User: The target is a DUF2917 domain-containing protein from Achromobacter.

Target sequence: MSFRLADGSTMLLKHALGVRIVCHAGTLWLSEYQRFDDSVLQAGDSITVGSDRDVVLSGLPDAQVALISQ

Starting antibody Fv: VH: EVQLVESGGGLVQPGGSLRLSCAASGYTDSGKIINWVRQAPGKGLEWVGMINRDSGFTRYNQKFKDRFTISVDKSKNTLYLQMNSLRAEDTAVYYCARRYRDDENTLKDYWGQGTLVTVSS VL: DIQMTQSPSSLSASVGDRVTITCRASKTINNRLAWYQQKPGKAPKLLIYSANILASGVPSRFSGSGSGTDFTLTISSLQPEDFATYYCQQYSPGSYTFGQGTKVEIK

Folding the sequences together gives this model.
């Protein structure tokens, strides 16, 4: 699934353990529910979700994002 | 395990420049965002900005965006705060601070000891 | 550009008192709110994150509540070592802001 986050918009992912999040363009800020340590992804970066905690994706200000199930 | 040590503070004249260093030790897959925070004598905490030490991505408090630059030298595992056009109100203790997970996956918030910058004639 | 308004700016209380400190955000920050304790000459110490989660090693007399824009730090029974200045801090993506601080003095 691929989509754009614009103007600081956000997306909530539930039950995303094992999902690979890819930033294709822009800057993507990744926050996990009840966590204090965030991740920042830029074009070409990816991260695989390591827990079942809710994840919030934020564009800063914009990001082109893909989600890949594993 | 994770440590942050600030250095480079001192006395500088108004209009001058100063570069602060934040030497990092210890690595985890988490906690790549490192913040600069300052505190003027007798005043509250003020966020200056942040850097992702792997990618070099930065964000700033708009108050400082024109005068302050945060950078990283990955080969030295050291972050910098370049301060230009300094004013008396920039007199403060400057901290670097990091949020990370330790070996037990416990969330930690670590602050260095701070380095004092004094802007005075 | 999120402003954090903390109150009161200072208070005096006796050992054993229940103390509350409030913090209001100018926009919703959901639960991305931390509380810090700072003693003179020391770096701040994290007490609470995610609005209500107690940091490791912090005494259970500290608690946090709230979500959205209105948040409260509570000390259920004030101890002599709780003399300090307390700060709220919002940590929404890409921009952090501290409250102005609350100085707690023990009578």
């Amino acid at each position: 699934m691929s989509f754009r986050l614009a103007d600081g918009s956000t997306m909530l992912l539930k039950h995303a353990l094992g999902v690979r999040i890819v930033c294709h363009a822009g800057t993507l800020w990744l926050s996990e529910y009840q966590r204090f340590d965030d991740s920042v992804l830029q074009a070409g970066d990816s991260i695989t979700v390591g827990s079942d905690r809710d994840v919030v994706l934020s564009g800063l200000p914009d990001a082109q994002v893909a989600l890949i199930s594993q | 395990e994770v440590q942050l040590v600030e250095s480079g503070g001192g006395l500088v004249q108004p209009g001058g420049s100063l570069r602060l260093s934040c030497a990092a030790s210890g690595y985890t897959d988490s906690g790549k965002i490192i913040n600069w925070v300052r505190q003027a004598p007798g005043k509250g905490l003020e966020w200056v900005g942040m850097i992702n030490r792997d990618s070099g991505f930065t964000r700033y408090n708009q108050k400082f965006k024109d005068r302050f630059t945060i950078s990283v030298d990955k080969s030295k595992n050291t972050l910098y705060l370049q301060m230009n056009s300094l004013r008396a109100e920039d007199t403060a203790v400057y901290y670097c601070a990091r949020r990370y997970r330790d070996d037990e996956n416990t969330l930690k918030d670590y602050w260095g000891q701070g380095t004092l910058v004094t802007v005075s004639s | 550009d999120i402003q954090m308004t903390q109150s009161p700016s200072s208070l005096s209380a006796s050992v054993g008192d229940r103390v509350t400190i409030t913090c209001r955000a100018s926009k919703t920050i959901n639960n991305r709110l931390a509380w810090y304790q700072q003693k003179p000459g020391k770096a701040p110490k994290l007490l609470i994150y995610s609005a209500n989660i107690l940091a490791s090693g912090v005494p259970s007399r500290f608690s946090g509540s709230g979500s959205g824009t209105d948040f409260t730090l509570t000390i259920s029974s004030l101890q002599p070592e709780d003399f300090a200045t307390y700060y709220c801090q919002q940590y929404s993506p890409g921009s952090y802001t501290f409250g102005q601080g609350t100085k707690v003095e023990i009578k």

Advisor: All structures and binding outcomes here are computational predictions, and none comes from an assay.

User: With each chain numbered sequentially, and H: and L: marking the antibody's heavy and light chains, what does mutating L:tyrosine 91 to methionine do?

Advisor: Predicted affinity is far lower. L:Tyr91, in CDR-L3, rests against the target's Phe36, and a flexible methionine may be a poor substitute for that pairing of rings. The mutant cannot be placed reliably on the target, so its contacts are unknown.

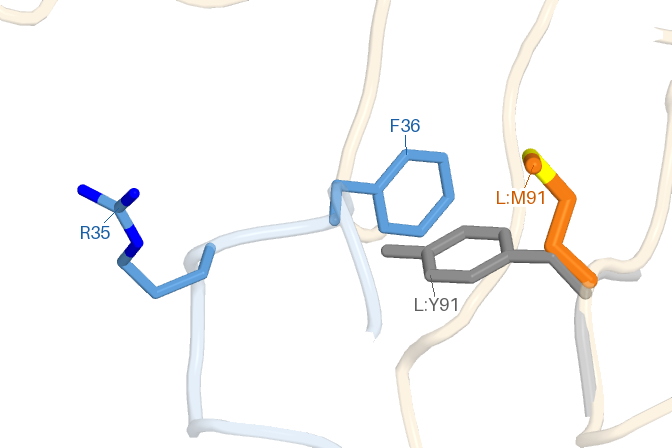
L:tyrosine 91 (gray) to methionine (orange), with target Arg35 and Phe36 (blue). These views use one predicted model apiece and draw its polar contacts as dashes; the discussion ignores those that don't recur across predictions.

User: What about H:serine 30 to histidine?

Advisor: The modelled interaction gets weaker. H:Ser30, in CDR-H1, only grazes target Asp37, and with histidine the binding arrangement becomes uncertain. The larger ring may be hard to accommodate.

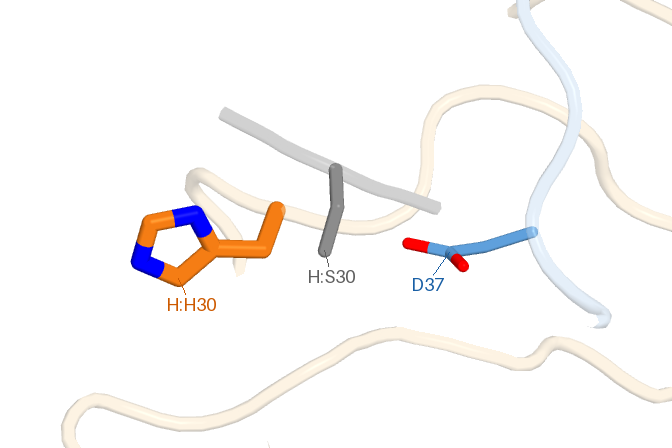
H:serine 30 to histidine, with target Asp37.

User: And H:aspartate 54 to asparagine?

Advisor: Predicted affinity is higher, making this the best design so far. Neither residue at this CDR-H2 position touches the target consistently. Elsewhere, H:Ile33 loses contact with target Asp38, and L:Ala34 with target Phe36, so contacts do not explain the gain. Removing a negative charge might suit a site containing the target's acidic Glu32, Asp37 and Asp38.

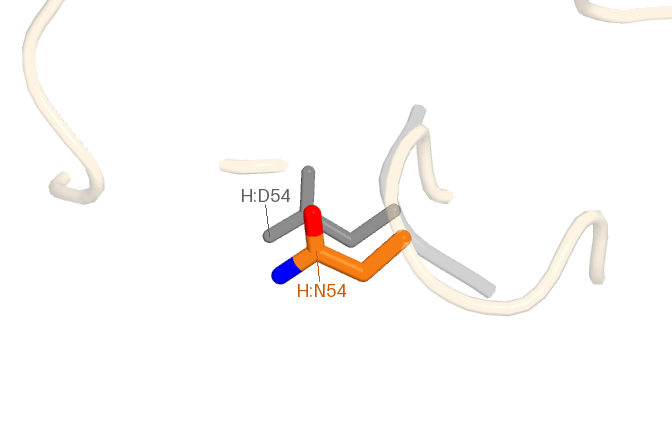
H:aspartate 54 to asparagine, with no target residue near enough to draw.

User: How does L:tyrosine 96 to arginine fare?

Advisor: It makes the modelled interaction much weaker. In the best design so far, L:Tyr96 of CDR-L3 brushes target Trp29, whereas the mutant has no dependable placement. A charged side chain may fit poorly where the aromatic ring sits.

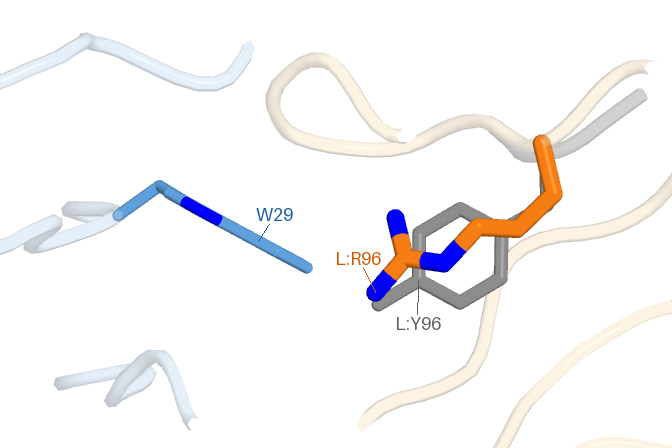
L:tyrosine 96 to arginine, with target Trp29.

User: What happens with L:proline 93 to serine?

Advisor: Predicted affinity is much lower. L:Pro93 lies against target Trp29 and Ser58, and with serine the complex is too uncertain to interpret. Proline probably offers both a nonpolar surface for the tryptophan and a restraint on the shape of CDR-L3.

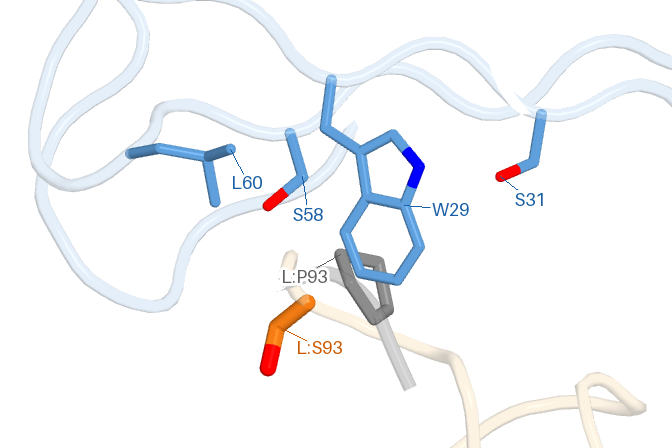
L:proline 93 to serine, with target Trp29, Ser31, Ser58 and Leu60.

User: And H:serine 55 to threonine?

Advisor: The modelled interaction gets far weaker. Both residues hydrogen-bond from CDR-H2 to target Gln42. H:Leu107 loses its contact with target Arg35, while H:Ile33, L:Ala34 and L:Tyr96 gain contacts with target Asp38, Phe36 and Trp29, respectively. These shifts do not explain so large a loss, though the added methyl group might strain the loop.

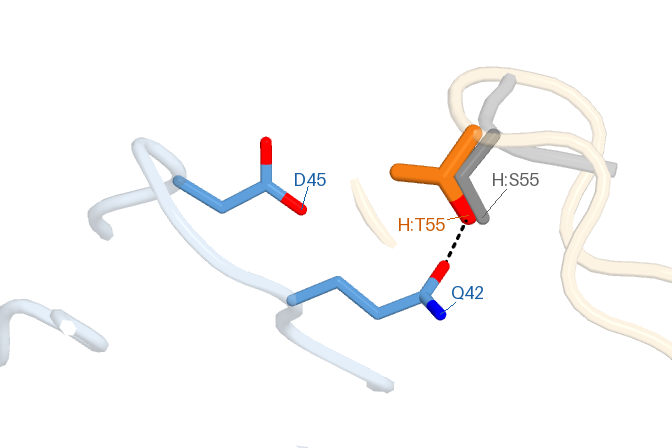
H:serine 55 to threonine, with target Gln42 and Asp45.

User: What does H:leucine 107 to serine do?

Advisor: The modelled interaction gets stronger, and the mutation joins H:Asn54 in the best design so far. The leucine, in CDR-H3, presses against target Arg35, Phe36 and Asp37, which serine only skims. L:Ala34 also regains its contact with target Phe36, so a smaller side chain may let this target loop settle more comfortably.

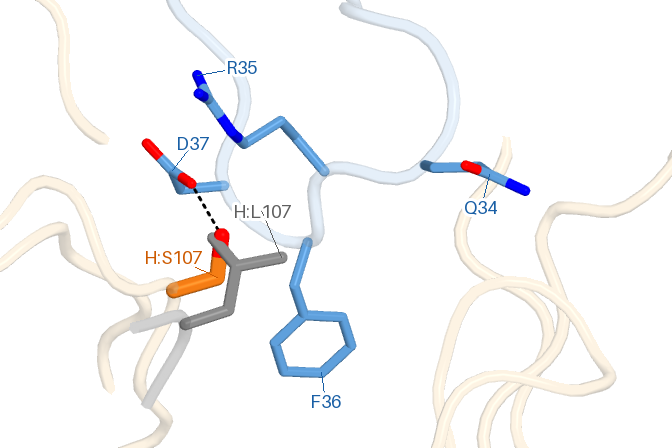
H:leucine 107 to serine, with target Gln34, Arg35, Phe36 and Asp37.

User: What about L:glycine 94 to arginine?

Advisor: This mutant's predicted affinity is far lower. The glycine, in CDR-L3, lightly touches target Trp29 and Leu60. Arginine leans on that leucine and forms a salt bridge with target Asp7, so the new contacts do not account for the loss. The loop may need glycine's small size or backbone freedom.

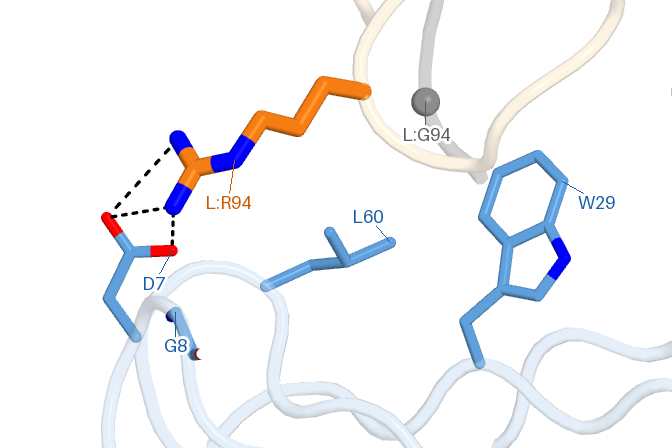
L:glycine 94 to arginine, with target Asp7, Gly8, Trp29 and Leu60.

User: How about L:proline 93 to alanine?

Advisor: The modelled interaction becomes much weaker. Alanine keeps the contact with target Trp29 but loses target Ser58, while H:Asn105 gains a contact with target Arg35. A small nonpolar group seems insufficient to replace the proline ring.

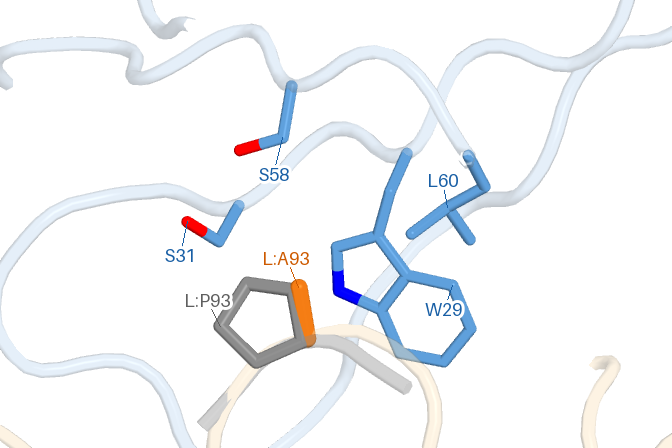
L:proline 93 to alanine, with target Trp29, Ser31, Ser58 and Leu60.

User: And H:aspartate 109 to glutamate?

Advisor: Predicted affinity is higher, so this mutation is carried forward with H:Asn54 and H:Ser107. Both residues at this CDR-H3 position sit against target Phe36, leaving no change in contacts to explain the gain. Glutamate keeps the charge and adds a methylene group, which might fit the ring better.

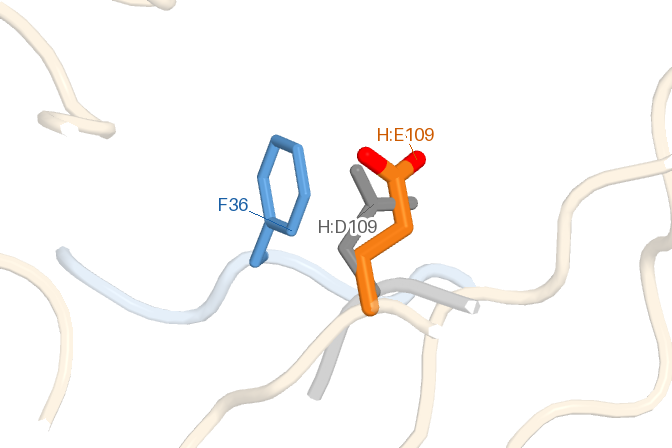
H:aspartate 109 to glutamate, with target Phe36.

User: What comes of L:proline 93 to asparagine?

Advisor: Predicted affinity is lower than for the best design so far. Proline's close fit with target Trp29 and Ser58 gives way to glancing contacts with target Ser58 and Leu60, although H:Asn52 gains a contact with target Val40. The polar amide probably cannot reproduce the ring's shape or rigidity.

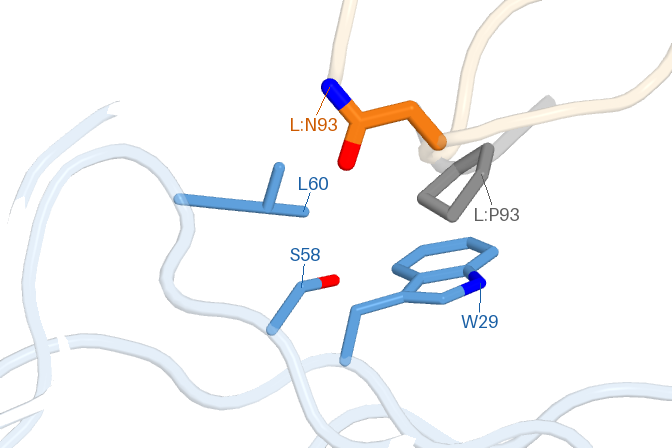
L:proline 93 to asparagine, with target Trp29, Ser58 and Leu60.

User: What about L:arginine 32 to asparagine?

Advisor: The modelled interaction gets weaker. L:Arg32, in CDR-L1, forms a salt bridge with target Asp38, whereas the shorter, neutral asparagine makes no lasting contact. H:Ile33 also loses target Asp38, and target Phe36 loses both its contact with L:Ala34 and a hydrogen bond between its backbone and H:Ser107. H:Lys32 gains a salt bridge and a backbone hydrogen bond with target Asp37, apparently too little to compensate.

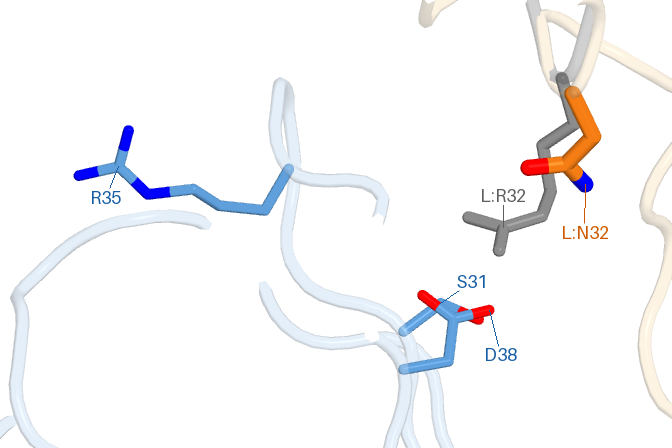
L:arginine 32 to asparagine, with target Ser31, Arg35 and Asp38.

User: How does L:proline 93 to serine fare with H:Ser107 and H:Glu109 present?

Advisor: Predicted affinity is again far lower. Serine loses proline's contact with target Ser58 and scarcely reaches target Trp29, though H:Ser55 gains closer packing with target Gln42. The heavy-chain mutations do not appear to relieve the need for proline.

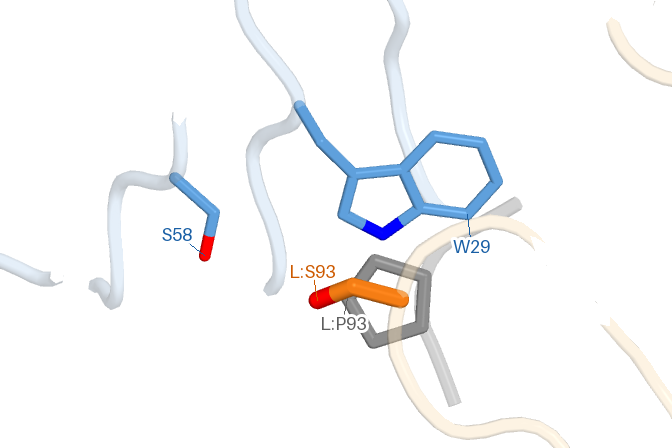
L:proline 93 to serine, with target Trp29 and Ser58.

User: And H:glycine 31 to alanine?

Advisor: Here the modelled interaction is weaker. The glycine, in CDR-H1, brushes target Asp37, while alanine has no consistent contact and H:Ser107 gains packing against target Phe36. These small changes leave the cause unclear, though the loop may prefer glycine's flexibility.

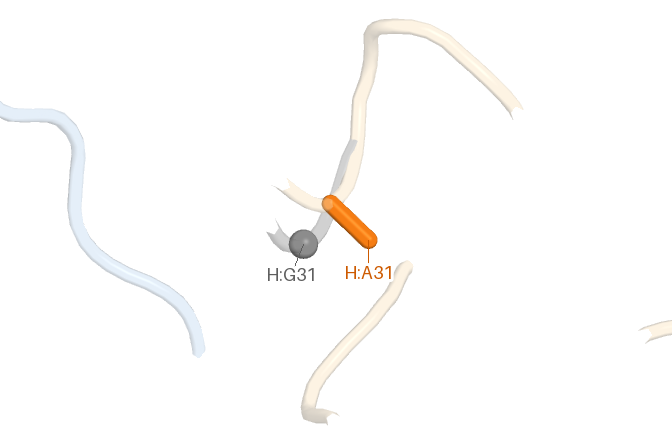
H:glycine 31 to alanine, with no target residue near enough to draw.

User: What does H:asparagine 105 to glycine do?

Advisor: Predicted affinity is about the same, and the mutation is not kept. Either residue at this CDR-H3 position makes only marginal contact with target Arg35, suggesting that the side chain contributes little.

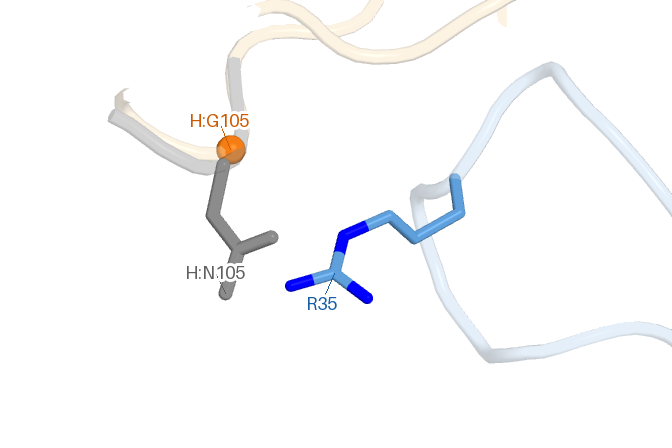
H:asparagine 105 to glycine, with target Arg35.

User: Which design is best overall?

Advisor: It combines H:aspartate 54 to asparagine, H:leucine 107 to serine and H:aspartate 109 to glutamate. Its predicted affinity is far higher than the starting design's, and its interface is modelled with confidence.

Final design: VH: EVQLVESGGGLVQPGGSLRLSCAASGYTDSGKIINWVRQAPGKGLEWVGMINRNSGFTRYNQKFKDRFTISVDKSKNTLYLQMNSLRAEDTAVYYCARRYRDDENTSKEYWGQGTLVTVSS VL: DIQMTQSPSSLSASVGDRVTITCRASKTINNRLAWYQQKPGKAPKLLIYSANILASGVPSRFSGSGSGTDFTLTISSLQPEDFATYYCQQYSPGSYTFGQGTKVEIK

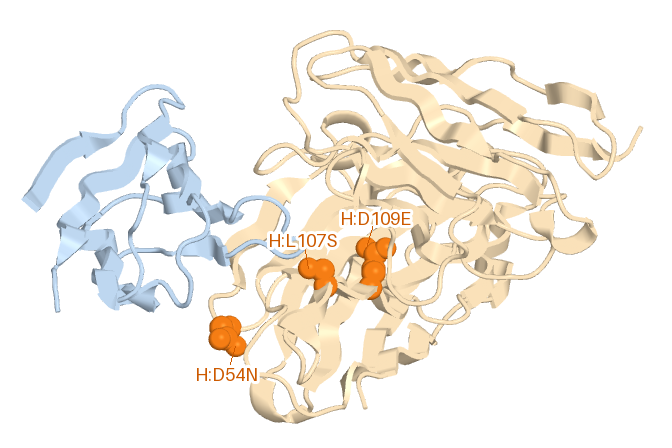
The final complex, with the target pale blue, the binder pale orange and the side chains that differ from the start as orange spheres.

User: What does this target want from a binder?

Advisor: The predictions favor a pocket around target Phe36, lined by aromatic L:Tyr91 and L:Tyr49, nonpolar L:Ala34 and L:Leu46, and the long side chains of H:Arg99 and H:Glu109. Beside it they prefer small, polar H:Ser107 to leucine. Target Trp29 is met by nonpolar H:Ile33, H:Met50 and L:Pro93, where proline outperforms serine, alanine and asparagine. H:Phe57 covers target Thr27, Val40 and Gln42.

The target's acidic residues pair with arginines: Asp38 with L:Arg32, and Glu32 and Asp37 with H:Arg101. H:Ser55 hydrogen-bonds to target Gln42 and H:Asn52 to the backbone of target Val40, while neutral H:Asn54 is favored over aspartate. Many of these positions are never mutated, so their roles rest on modelled contacts alone.

The predictions argue against methionine in place of L:Tyr91, arginine in place of L:Tyr96 and asparagine in place of L:Arg32. They also disfavor the larger side chains tried at H:Ser30, H:Gly31, H:Ser55 and L:Gly94, even where a hydrogen bond survives or a new salt bridge appears.